# Side-chain replacements in an antibody Fv directed at a bacterial VRR-NUC protein

The target was a bacterial VRR-NUC domain-containing protein.

Target sequence: MTPEGKVKKQVKKILDDIGAYHFSPMTAGFGRSGVPDIIACVKGKFIGIECKAGKNEPTLLQKHNMKLINQSGGLSIVVNESNIEALLTLVKEI

Starting Fv, numbered sequentially along each chain: VH: EVQLVESGGGVVQPGRSLRLSCAASEFPGVILYSHWVRQAPGKGLEWVALISMIKGDTYYADSVKGRFTISRDNSKNTLYLQMNSLRAEDTAVYYCARTILRSSEPYSGMDVWGQGTTVTVSS VL: EIVMTQSPAFMSATPGDKVNISCKASQDIKKKLNWYQQKPGEAAIFIIQEASKLLPGISPRFSGSGYGTDFTLTINNIESEDAAYYFCLQNYEKRETFGGGTKVEIK

A model of the two together, with the target as the first chain:
Amino acid sequence: MTPEGKVKKQVKKILDDIGAYHFSPMTAGFGRSGVPDIIACVKGKFIGIECKAGKNEPTLLQKHNMKLINQSGGLSIVVNESNIEALLTLVKEI
Amino acid sequence: EVQLVESGGGVVQPGRSLRLSCAASEFPGVILYSHWVRQAPGKGLEWVALISMIKGDTYYADSVKGRFTISRDNSKNTLYLQMNSLRAEDTAVYYCARTILRSSEPYSGMDVWGQGTTVTVSS
Amino acid sequence: EIVMTQSPAFMSATPGDKVNISCKASQDIKKKLNWYQQKPGEAAIFIIQEASKLLPGISPRFSGSGYGTDFTLTINNIESEDAAYYFCLQNYEKRETFGGGTKVEIK
Repeated sequence: MTPEGKVKKQVKKILDDIGAYHFSPMTAGFGRSGVPDIIACVKGKFIGIECKAGKNEPTLLQKHNMKLINQSGGLSIVVNESNIEALLTLVKEI
Repeated sequence: EVQLVESGGGVVQPGRSLRLSCAASEFPGVILYSHWVRQAPGKGLEWVALISMIKGDTYYADSVKGRFTISRDNSKNTLYLQMNSLRAEDTAVYYCARTILRSSEPYSGMDVWGQGTTVTVSS
Repeated sequence: EIVMTQSPAFMSATPGDKVNISCKASQDIKKKLNWYQQKPGEAAIFIIQEASKLLPGISPRFSGSGYGTDFTLTINNIESEDAAYYFCLQNYEKRETFGGGTKVEIK
């Protein structure tokens, strides 16, 4: 399992534990590029979650999608091994 | 890093209105709260207003409640403060500030501040 | 509303001193107290959250303590660059309030 895959698994566990609807978008070459790794609905709020390992950063295209989500009234967050607890804080604030 | 730039300050007469704006640079994190804080000449800091960026709830200091309105425009990444019925005691430098959900420990306070815009209310 | 009382309002220190600034809340605020530093002509900088947690990038010479109503900001081995106003802020309620501030000068 890749380091990013481990982060993604932990995020899915948190979402499952709180009962949030979530899925991992798959583009198969037809969909929007640079979408978040996980899309979740938490208490009616659209959340895009980008999972990264270590100090890796979102690509420019991923940042663009996160901006579009935020502008539409949704939330977007980048999660790695060091800030997984921030997701719990975010959920509490919704 | 996030940069906040306030604008809209100026000199106005008592009883008039003024709208402050706070523009933010691109930031790929979550903004929990946005605040306005003011500082009268030679005085300390006074918290003015807060908006929850997630829920949209607003809160005001007693000194401005009913006269000031905090709001935001997510499409423009801009925070506003509408100031009505201005008084001499509203004379201050007005700062915008944000609480950002950051890395391993979420911050609980205003961790990003602008440089301020000056409002002078005088006859 | 919650009143925050800082003392002293003003102090003068010599480089190397240990400085304590007091902040007292009018009611129990648990640990919901933050500290800010403001140098003349500048916006404030967030230095301590939750009474005692140092923000990243802030000198470890700064520390905070307290719970409930009595809080202290401590500056160990004070340096000339620490000359500033220091403010406590309660965020126990959404309607936050600052203390009156403490001006620290370095001789």

All structures and effects described here were computed, and none was confirmed by experiment.

1. Heavy-chain serine 104, a CDR-H3 residue with no steady target contact, was changed to arginine. The mutant was predicted to bind about as well as the running best, then the starting design. The arginine only grazed target Asn83 and Ala86, apparently finding no partner for its charge, and was not kept.

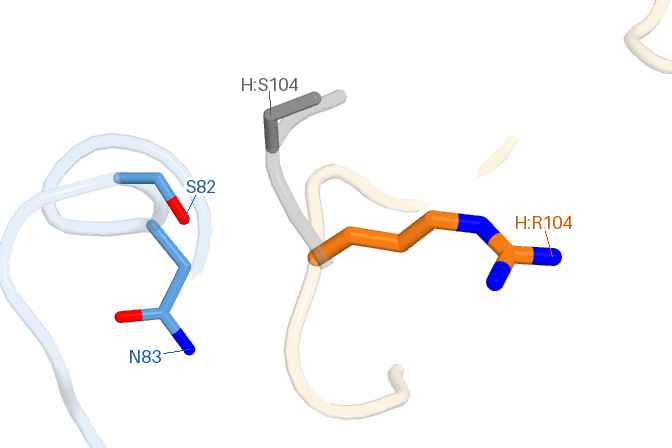
Heavy-chain serine 104 to arginine near target Ser82 and Asn83, with the old side chain gray, the new one orange and target residues blue. Only one of the repeated predictions is pictured each time, with dashes for its possible hydrogen bonds; only those that persist from model to model count as bonds in the text.

2. Heavy-chain proline 28 was changed to valine and leucine 101 to methionine. The proline, in CDR-H1, had brushed target Met66 and Val78, while the leucine, in CDR-H3, had rested on Ala86, Thr89 and Leu90 of a target helix. In predicted binding, the pair was neither a gain nor a loss, and it was set aside. Val28 lay against target Lys63 and Met66, and Met101 kept the leucine's partners, as suited a similarly hydrophobic side chain.

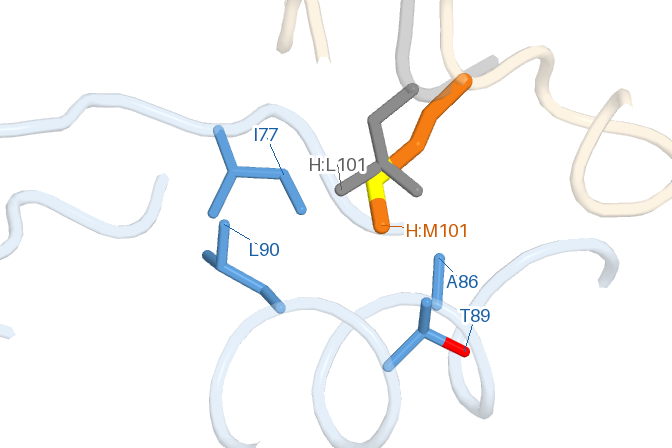
Heavy-chain leucine 101 to methionine, with target Ile77, Ala86, Thr89 and Leu90.

3. Heavy-chain leucine 101 was changed to tyrosine, arginine 102 to aspartate and serine 103 to glutamine. Beside the helix-bound leucine, the arginine had made no steady contact and the serine had skimmed target Ala86. Carrying these replacements, the binder was severely impaired in predicted binding. It could not be placed reliably on the target, and the loss could not be assigned to any one change.

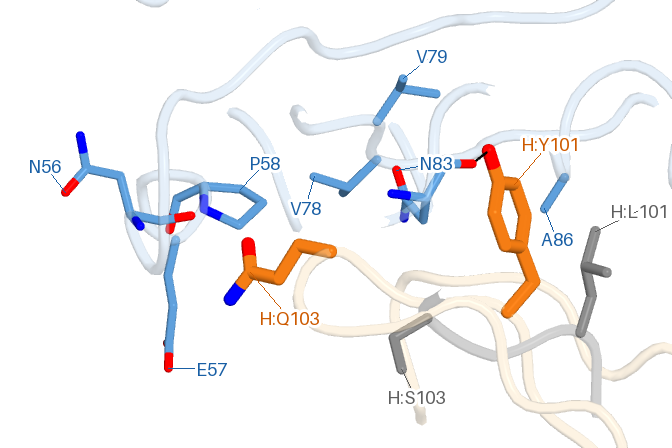
Heavy-chain leucine 101 to tyrosine and serine 103 to glutamine, with target residues including Val78, Val79, Asn83 and Ala86.

4. Heavy-chain glutamate 26 was changed to lysine, isoleucine 54 to valine and leucine 101 to glycine. Glu26, in CDR-H1, had formed a salt bridge with target Lys67. Ile54, in CDR-H2, had lain against target Leu75, Glu93 and Ile94, with a backbone hydrogen bond to Lys45, and Leu101 against the target helix. The mutant was expected to bind far less avidly than the running best. No dependable complex emerged, though charge reversal beside a lysine and the loss of nonpolar bulk were both plausible causes.

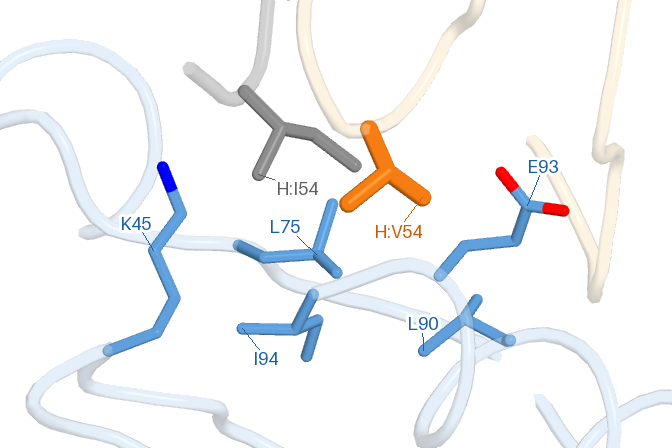
Heavy-chain isoleucine 54 to valine, with target Lys45, Leu75, Leu90, Glu93 and Ile94.

5. Heavy-chain leucine 101, which touched target Ala86, Thr89 and Leu90, was changed to asparagine alone. In computed binding, this was a step backward. The asparagine hydrogen-bonded to the backbone of target Ala86 and still touched that residue and Thr89, but lost Leu90. Elsewhere, heavy-chain Phe27 reached target Asn70, while Glu26 ceased to pack against target Lys67. The new hydrogen bond probably did not repay the lost hydrophobic contact.

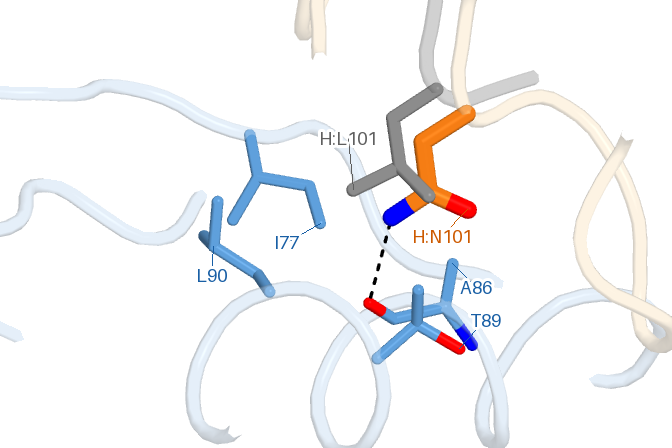
Heavy-chain leucine 101 to asparagine, with target Ile77, Ala86, Thr89 and Leu90.

6. Heavy-chain valine 30 was changed to tyrosine and serine 104 to leucine. The valine, in CDR-H1, had nestled against target Ile77 and Leu90, whereas the serine had no regular partner. With both replacements, predicted binding was greatly impaired. The binding geometry was uncertain; tyrosine may have been too large for the valine's site, but its effect was not isolated.

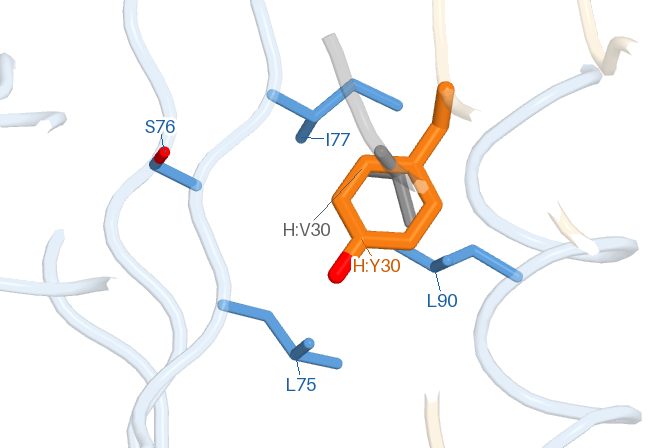
Heavy-chain valine 30 to tyrosine, with target Leu75, Ser76, Ile77 and Leu90.

7. Heavy-chain serine 104 and proline 106, both in CDR-H3, were each changed to leucine. Only the proline had touched the target, lightly, at Thr89. The mutant was predicted to bind less avidly than the running best, which remained the starting design. No trustworthy structure was available to explain why, although removing a proline can loosen a loop.

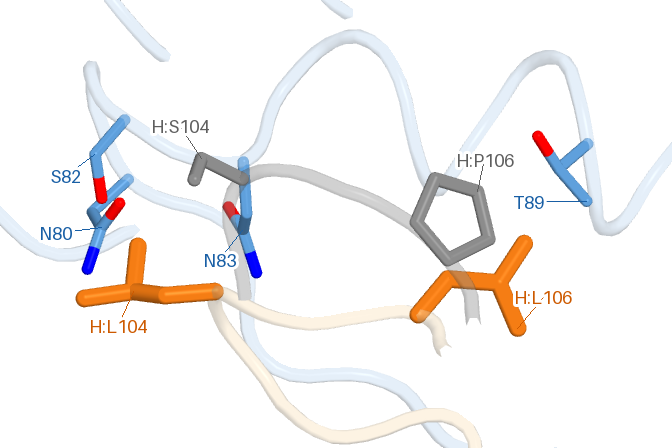
Heavy-chain serine 104 to leucine and proline 106 to leucine, laid onto the earlier design's pose near target Asn80, Ser82, Asn83 and Thr89.

8. Heavy-chain proline 28 was changed to leucine, serine 52 in CDR-H2 to lysine and serine 104 to asparagine. The proline had brushed target Met66 and Val78, and neither serine had held a steady contact. In predicted binding, the set was an improvement, and it became the running best. Leu28 settled against target Lys63 and Met66, Lys52 just reached target Glu93, and Asn104 hydrogen-bonded to the backbone of target Ser82 and Asn83. Heavy-chain Tyr33 also gained packing against target Glu93. Nonpolar contact with a helix and an amide suited to exposed loop backbone may both have helped, but their shares were unknown.

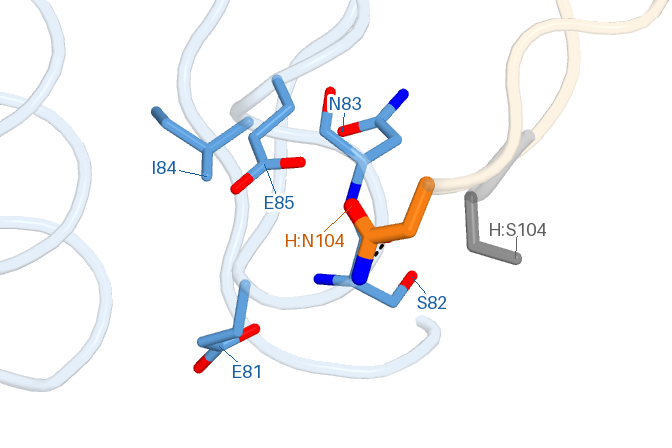
Heavy-chain serine 104 to asparagine, with the target segment from Glu81 to Glu85.

9. Heavy-chain isoleucine 54 was changed to leucine and lysine 55 to valine. Both CDR-H2 residues had rested on target Glu93 and Ile94, and the isoleucine also on Leu75. Carrying the pair, the binder was impaired in computed binding. Leu54 lost target Ile94, and Val55 lost target Glu93. A poorer fit to the target's C-terminus, or removal of a positive charge near its carboxylates, could have been responsible.

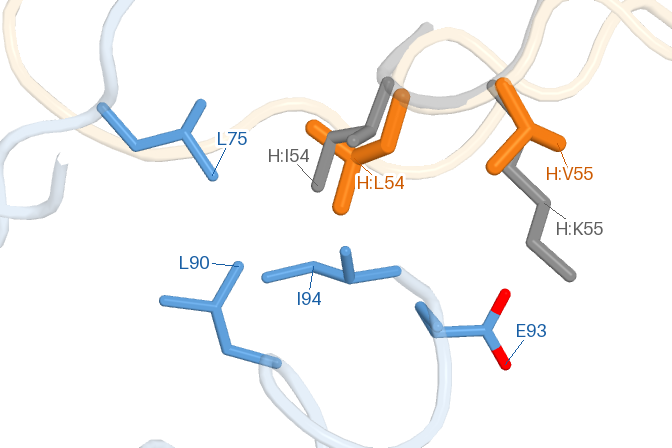
Heavy-chain isoleucine 54 to leucine and lysine 55 to valine, with target Leu75, Leu90, Glu93 and Ile94.

10. Heavy-chain leucine 28 was changed to valine, leucine 101 to alanine and arginine 102 to lysine. Leu28 had touched target Lys63 and Met66, Leu101 had covered target Ala86, Thr89 and Leu90, and Arg102 had grazed target Asn83 and Ala86. The mutant was expected to bind less avidly than the running best. Val28 kept the same partners and Lys102 made a backbone hydrogen bond to target Asn83, but Ala101 scarcely reached target Ile77 and Ala86. Lost packing at position 101 was the likeliest cause, though it was not tested separately.

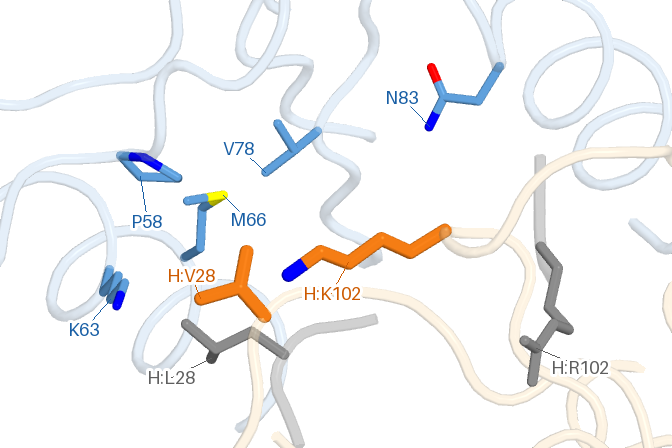
Heavy-chain leucine 28 to valine and arginine 102 to lysine, with target Pro58, Lys63, Met66, Val78 and Asn83.

11. Heavy-chain leucine 101, still on target Ala86, Thr89 and Leu90, was changed to tyrosine, and glutamate 105, which lacked a steady contact, to glycine. In modelled binding, this was an improvement over the running best, and both replacements were carried forward. Tyr101 spread across target Ile77, Asn83, Ala86, Leu87 and Leu90 and hydrogen-bonded to the Asn83 backbone. Heavy-chain Val30 gained target Leu75, heavy-chain Leu32 gained target Leu90, and heavy-chain Arg102 formed a backbone hydrogen bond to target Asn83. The ring seemed to fill a hydrophobic patch while its hydroxyl satisfied the polar rim. Gly105 made no steady contact, but may have helped by removing a charge or relaxing the loop. The same tyrosine had fared badly in mutant 3, so its neighbors evidently mattered.

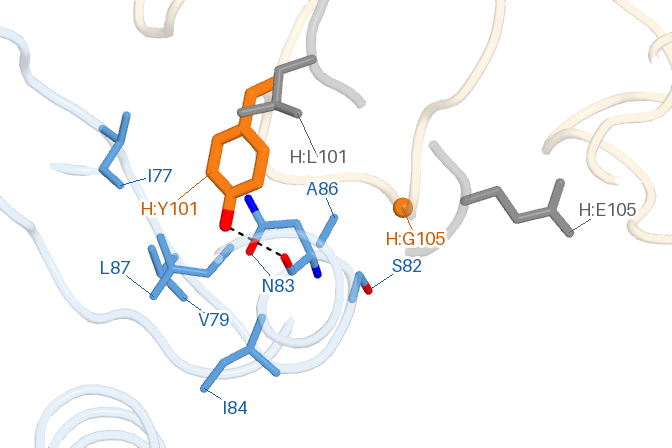
Heavy-chain leucine 101 to tyrosine and glutamate 105 to glycine, with target residues including Ile77, Asn83, Ala86 and Leu87.

12. Heavy-chain leucine 28 was changed to glutamine and serine 103 to arginine. The leucine had lain against target Pro58, Lys63 and Met66, and the serine had made a backbone hydrogen bond to target Asn80. With these replacements, predicted binding was impaired. Arg103 reached target Lys55 and Glu57, forming a salt bridge with the latter and hydrogen bonds to the backbone of Lys55 and Asn56, and heavy-chain Pro106 gained target Ala86. However, Gln28 had no steady contact, heavy-chain Val30 and Leu32 both lost target Leu90, and Leu32 also lost target Glu93. The polar gains apparently did not offset the weakened CDR-H1 packing.

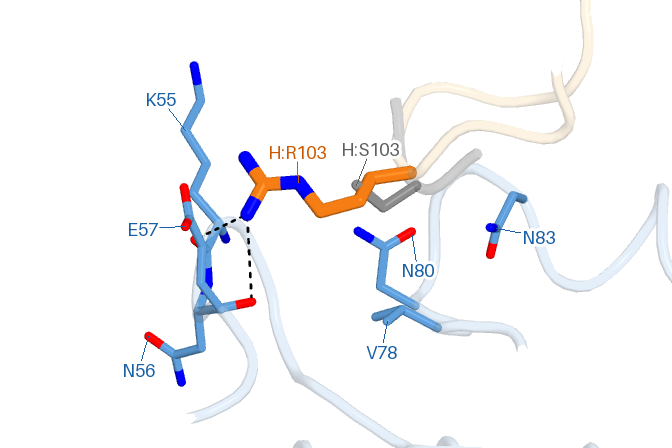
Heavy-chain serine 103 to arginine, with target residues including Lys55, Asn56, Glu57 and Asn80.

13. Heavy-chain isoleucine 54 was changed to phenylalanine, tyrosine 101 to leucine and glycine 105 to tyrosine. Ile54 had touched target Glu93 and Ile94, Tyr101 had spanned the patch around target Ile77 and Leu87, and Gly105 had no steady partner. The mutant was predicted to bind less avidly than the running best. Phe54 added target Leu75 and Leu90, but Leu101 held only target Ala86 and Leu90, and Tyr105 found no lasting contact. Heavy-chain Leu28 exchanged target Pro58 for Lys67, and heavy-chain Val30 and Leu32 again lost target Leu90. The result was consistent with a benefit from Tyr101, without isolating it.

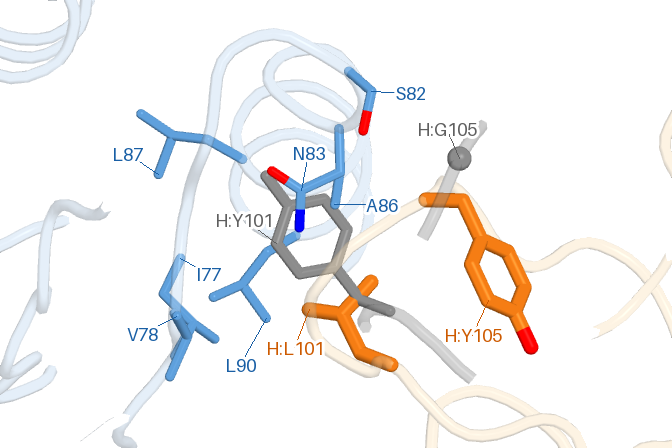
Heavy-chain tyrosine 101 to leucine and glycine 105 to tyrosine, with target residues including Ile77, Asn83, Ala86, Leu87 and Leu90.

14. Heavy-chain leucine 28 was changed to phenylalanine, tyrosine 101 to arginine and arginine 102 to isoleucine. Leu28 had touched target Pro58, Lys63 and Met66, Tyr101 had occupied the hydrophobic patch, and Arg102 had made a backbone hydrogen bond to target Asn83. In computed binding, this was a long step backward. The binder shifted on the target, leaving Arg101 without steady contact, Ile102 on target Ala86 and Phe28 out of reach of target Pro58. Heavy-chain Val30 lost target Leu75, and heavy-chain Leu32 lost target Leu90. A charge was probably ill suited to the tyrosine's site, although the other replacements may have contributed.

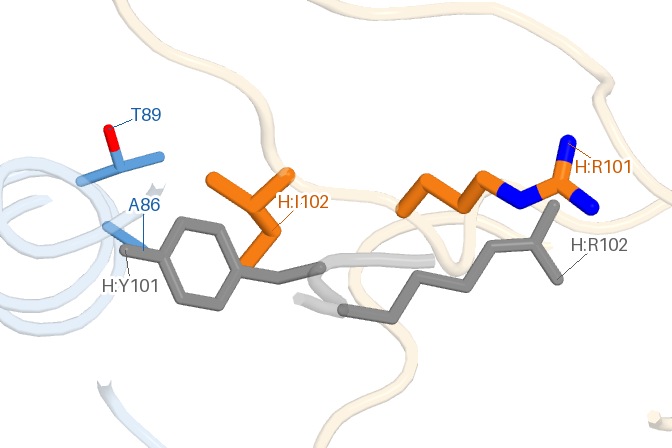
Heavy-chain tyrosine 101 to arginine and arginine 102 to isoleucine, with the earlier binder laid onto the new pose beside target Ala86 and Thr89.

15. Heavy-chain glutamate 26, which formed a salt bridge with target Lys67, was changed to aspartate. Carrying this replacement alone, the binder was improved in predicted binding and became the running best. The shorter side chain kept its negative charge but made only glancing contact with target Lys67. The contacts did not explain the gain.

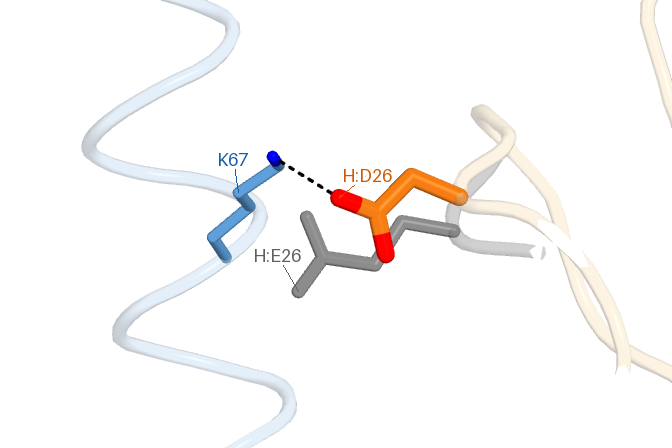
Heavy-chain glutamate 26 to aspartate, with target Lys67.

16. Heavy-chain arginine 102, whose backbone hydrogen-bonded to target Asn83, was changed to aspartate. The mutant was expected to bind far less avidly than the running best. That bond survived and heavy-chain Tyr101 gained another to the backbone of target Leu87, while heavy-chain Leu32 lost target Leu90. Such small changes hardly accounted for the loss. Repulsion from target Glu81 and Glu85, close to Asn83 in sequence, was one possibility, and the same aspartate may have harmed mutant 3.

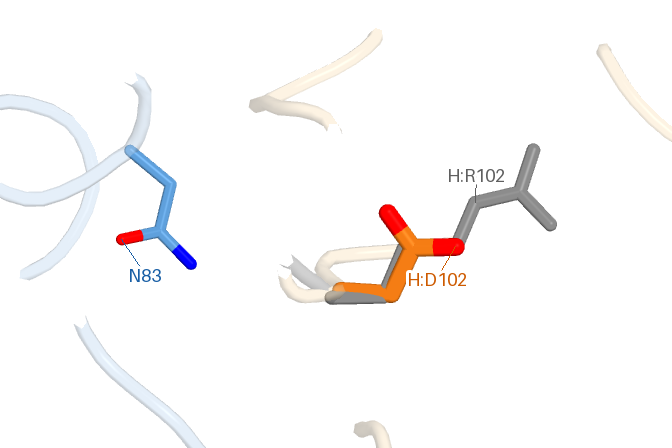
Heavy-chain arginine 102 to aspartate, with target Asn83.

The best design overall was mutant 15, which carried heavy-chain Asp26, Leu28, Lys52, Tyr101, Asn104 and Gly105 with an unchanged light chain. It was predicted to bind far better than the starting design, with moderate confidence in its modelled interface.

Final sequence: VH: EVQLVESGGGVVQPGRSLRLSCAASDFLGVILYSHWVRQAPGKGLEWVALIKMIKGDTYYADSVKGRFTISRDNSKNTLYLQMNSLRAEDTAVYYCARTIYRSNGPYSGMDVWGQGTTVTVSS VL: EIVMTQSPAFMSATPGDKVNISCKASQDIKKKLNWYQQKPGEAAIFIIQEASKLLPGISPRFSGSGYGTDFTLTINNIESEDAAYYFCLQNYEKRETFGGGTKVEIK

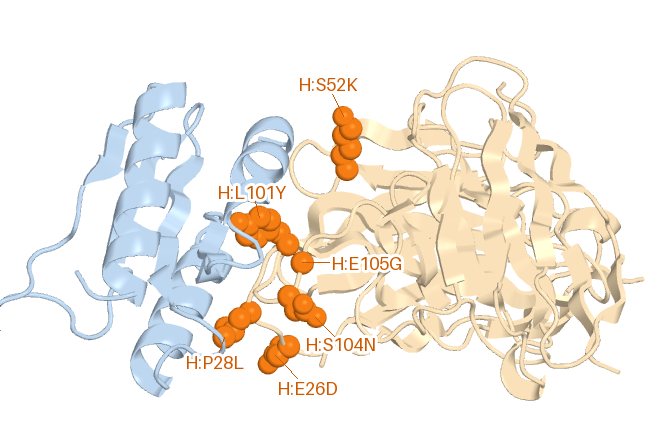
The whole final complex, with the target pale blue, the binder pale orange and side chains differing from the start shown as orange spheres.

For this target, the predictions favored heavy-chain coverage of the hydrophobic surface formed by target Leu75, Ile77, Ala86, Leu87 and Leu90. Tyrosine at heavy-chain position 101 combined broad packing there with a backbone hydrogen bond, supported by the aliphatic Val30 and Leu32. On one flank, heavy-chain Leu28 supplied nonpolar contact with target Pro58, Lys63 and Met66, and aspartate was preferred to glutamate at heavy-chain position 26. On the other, heavy-chain Ile54 and Lys55 held target Glu93 and Ile94, while heavy-chain Tyr33 hydrogen-bonded to Glu93. Heavy-chain Arg102 and Ser103 secured the target loop at Asn80, Ser82 and Asn83 through backbone hydrogen bonds.

The predictions most clearly disfavored heavy-chain aspartate at 102 and asparagine at 101, each tested alone. Evidence from combined replacements also argued against tiny or charged residues at 101, a bulky ring at 30, glutamine at 28 and leucine at 104. New polar contacts did not raise predicted binding when they came at the expense of packing against target Leu90.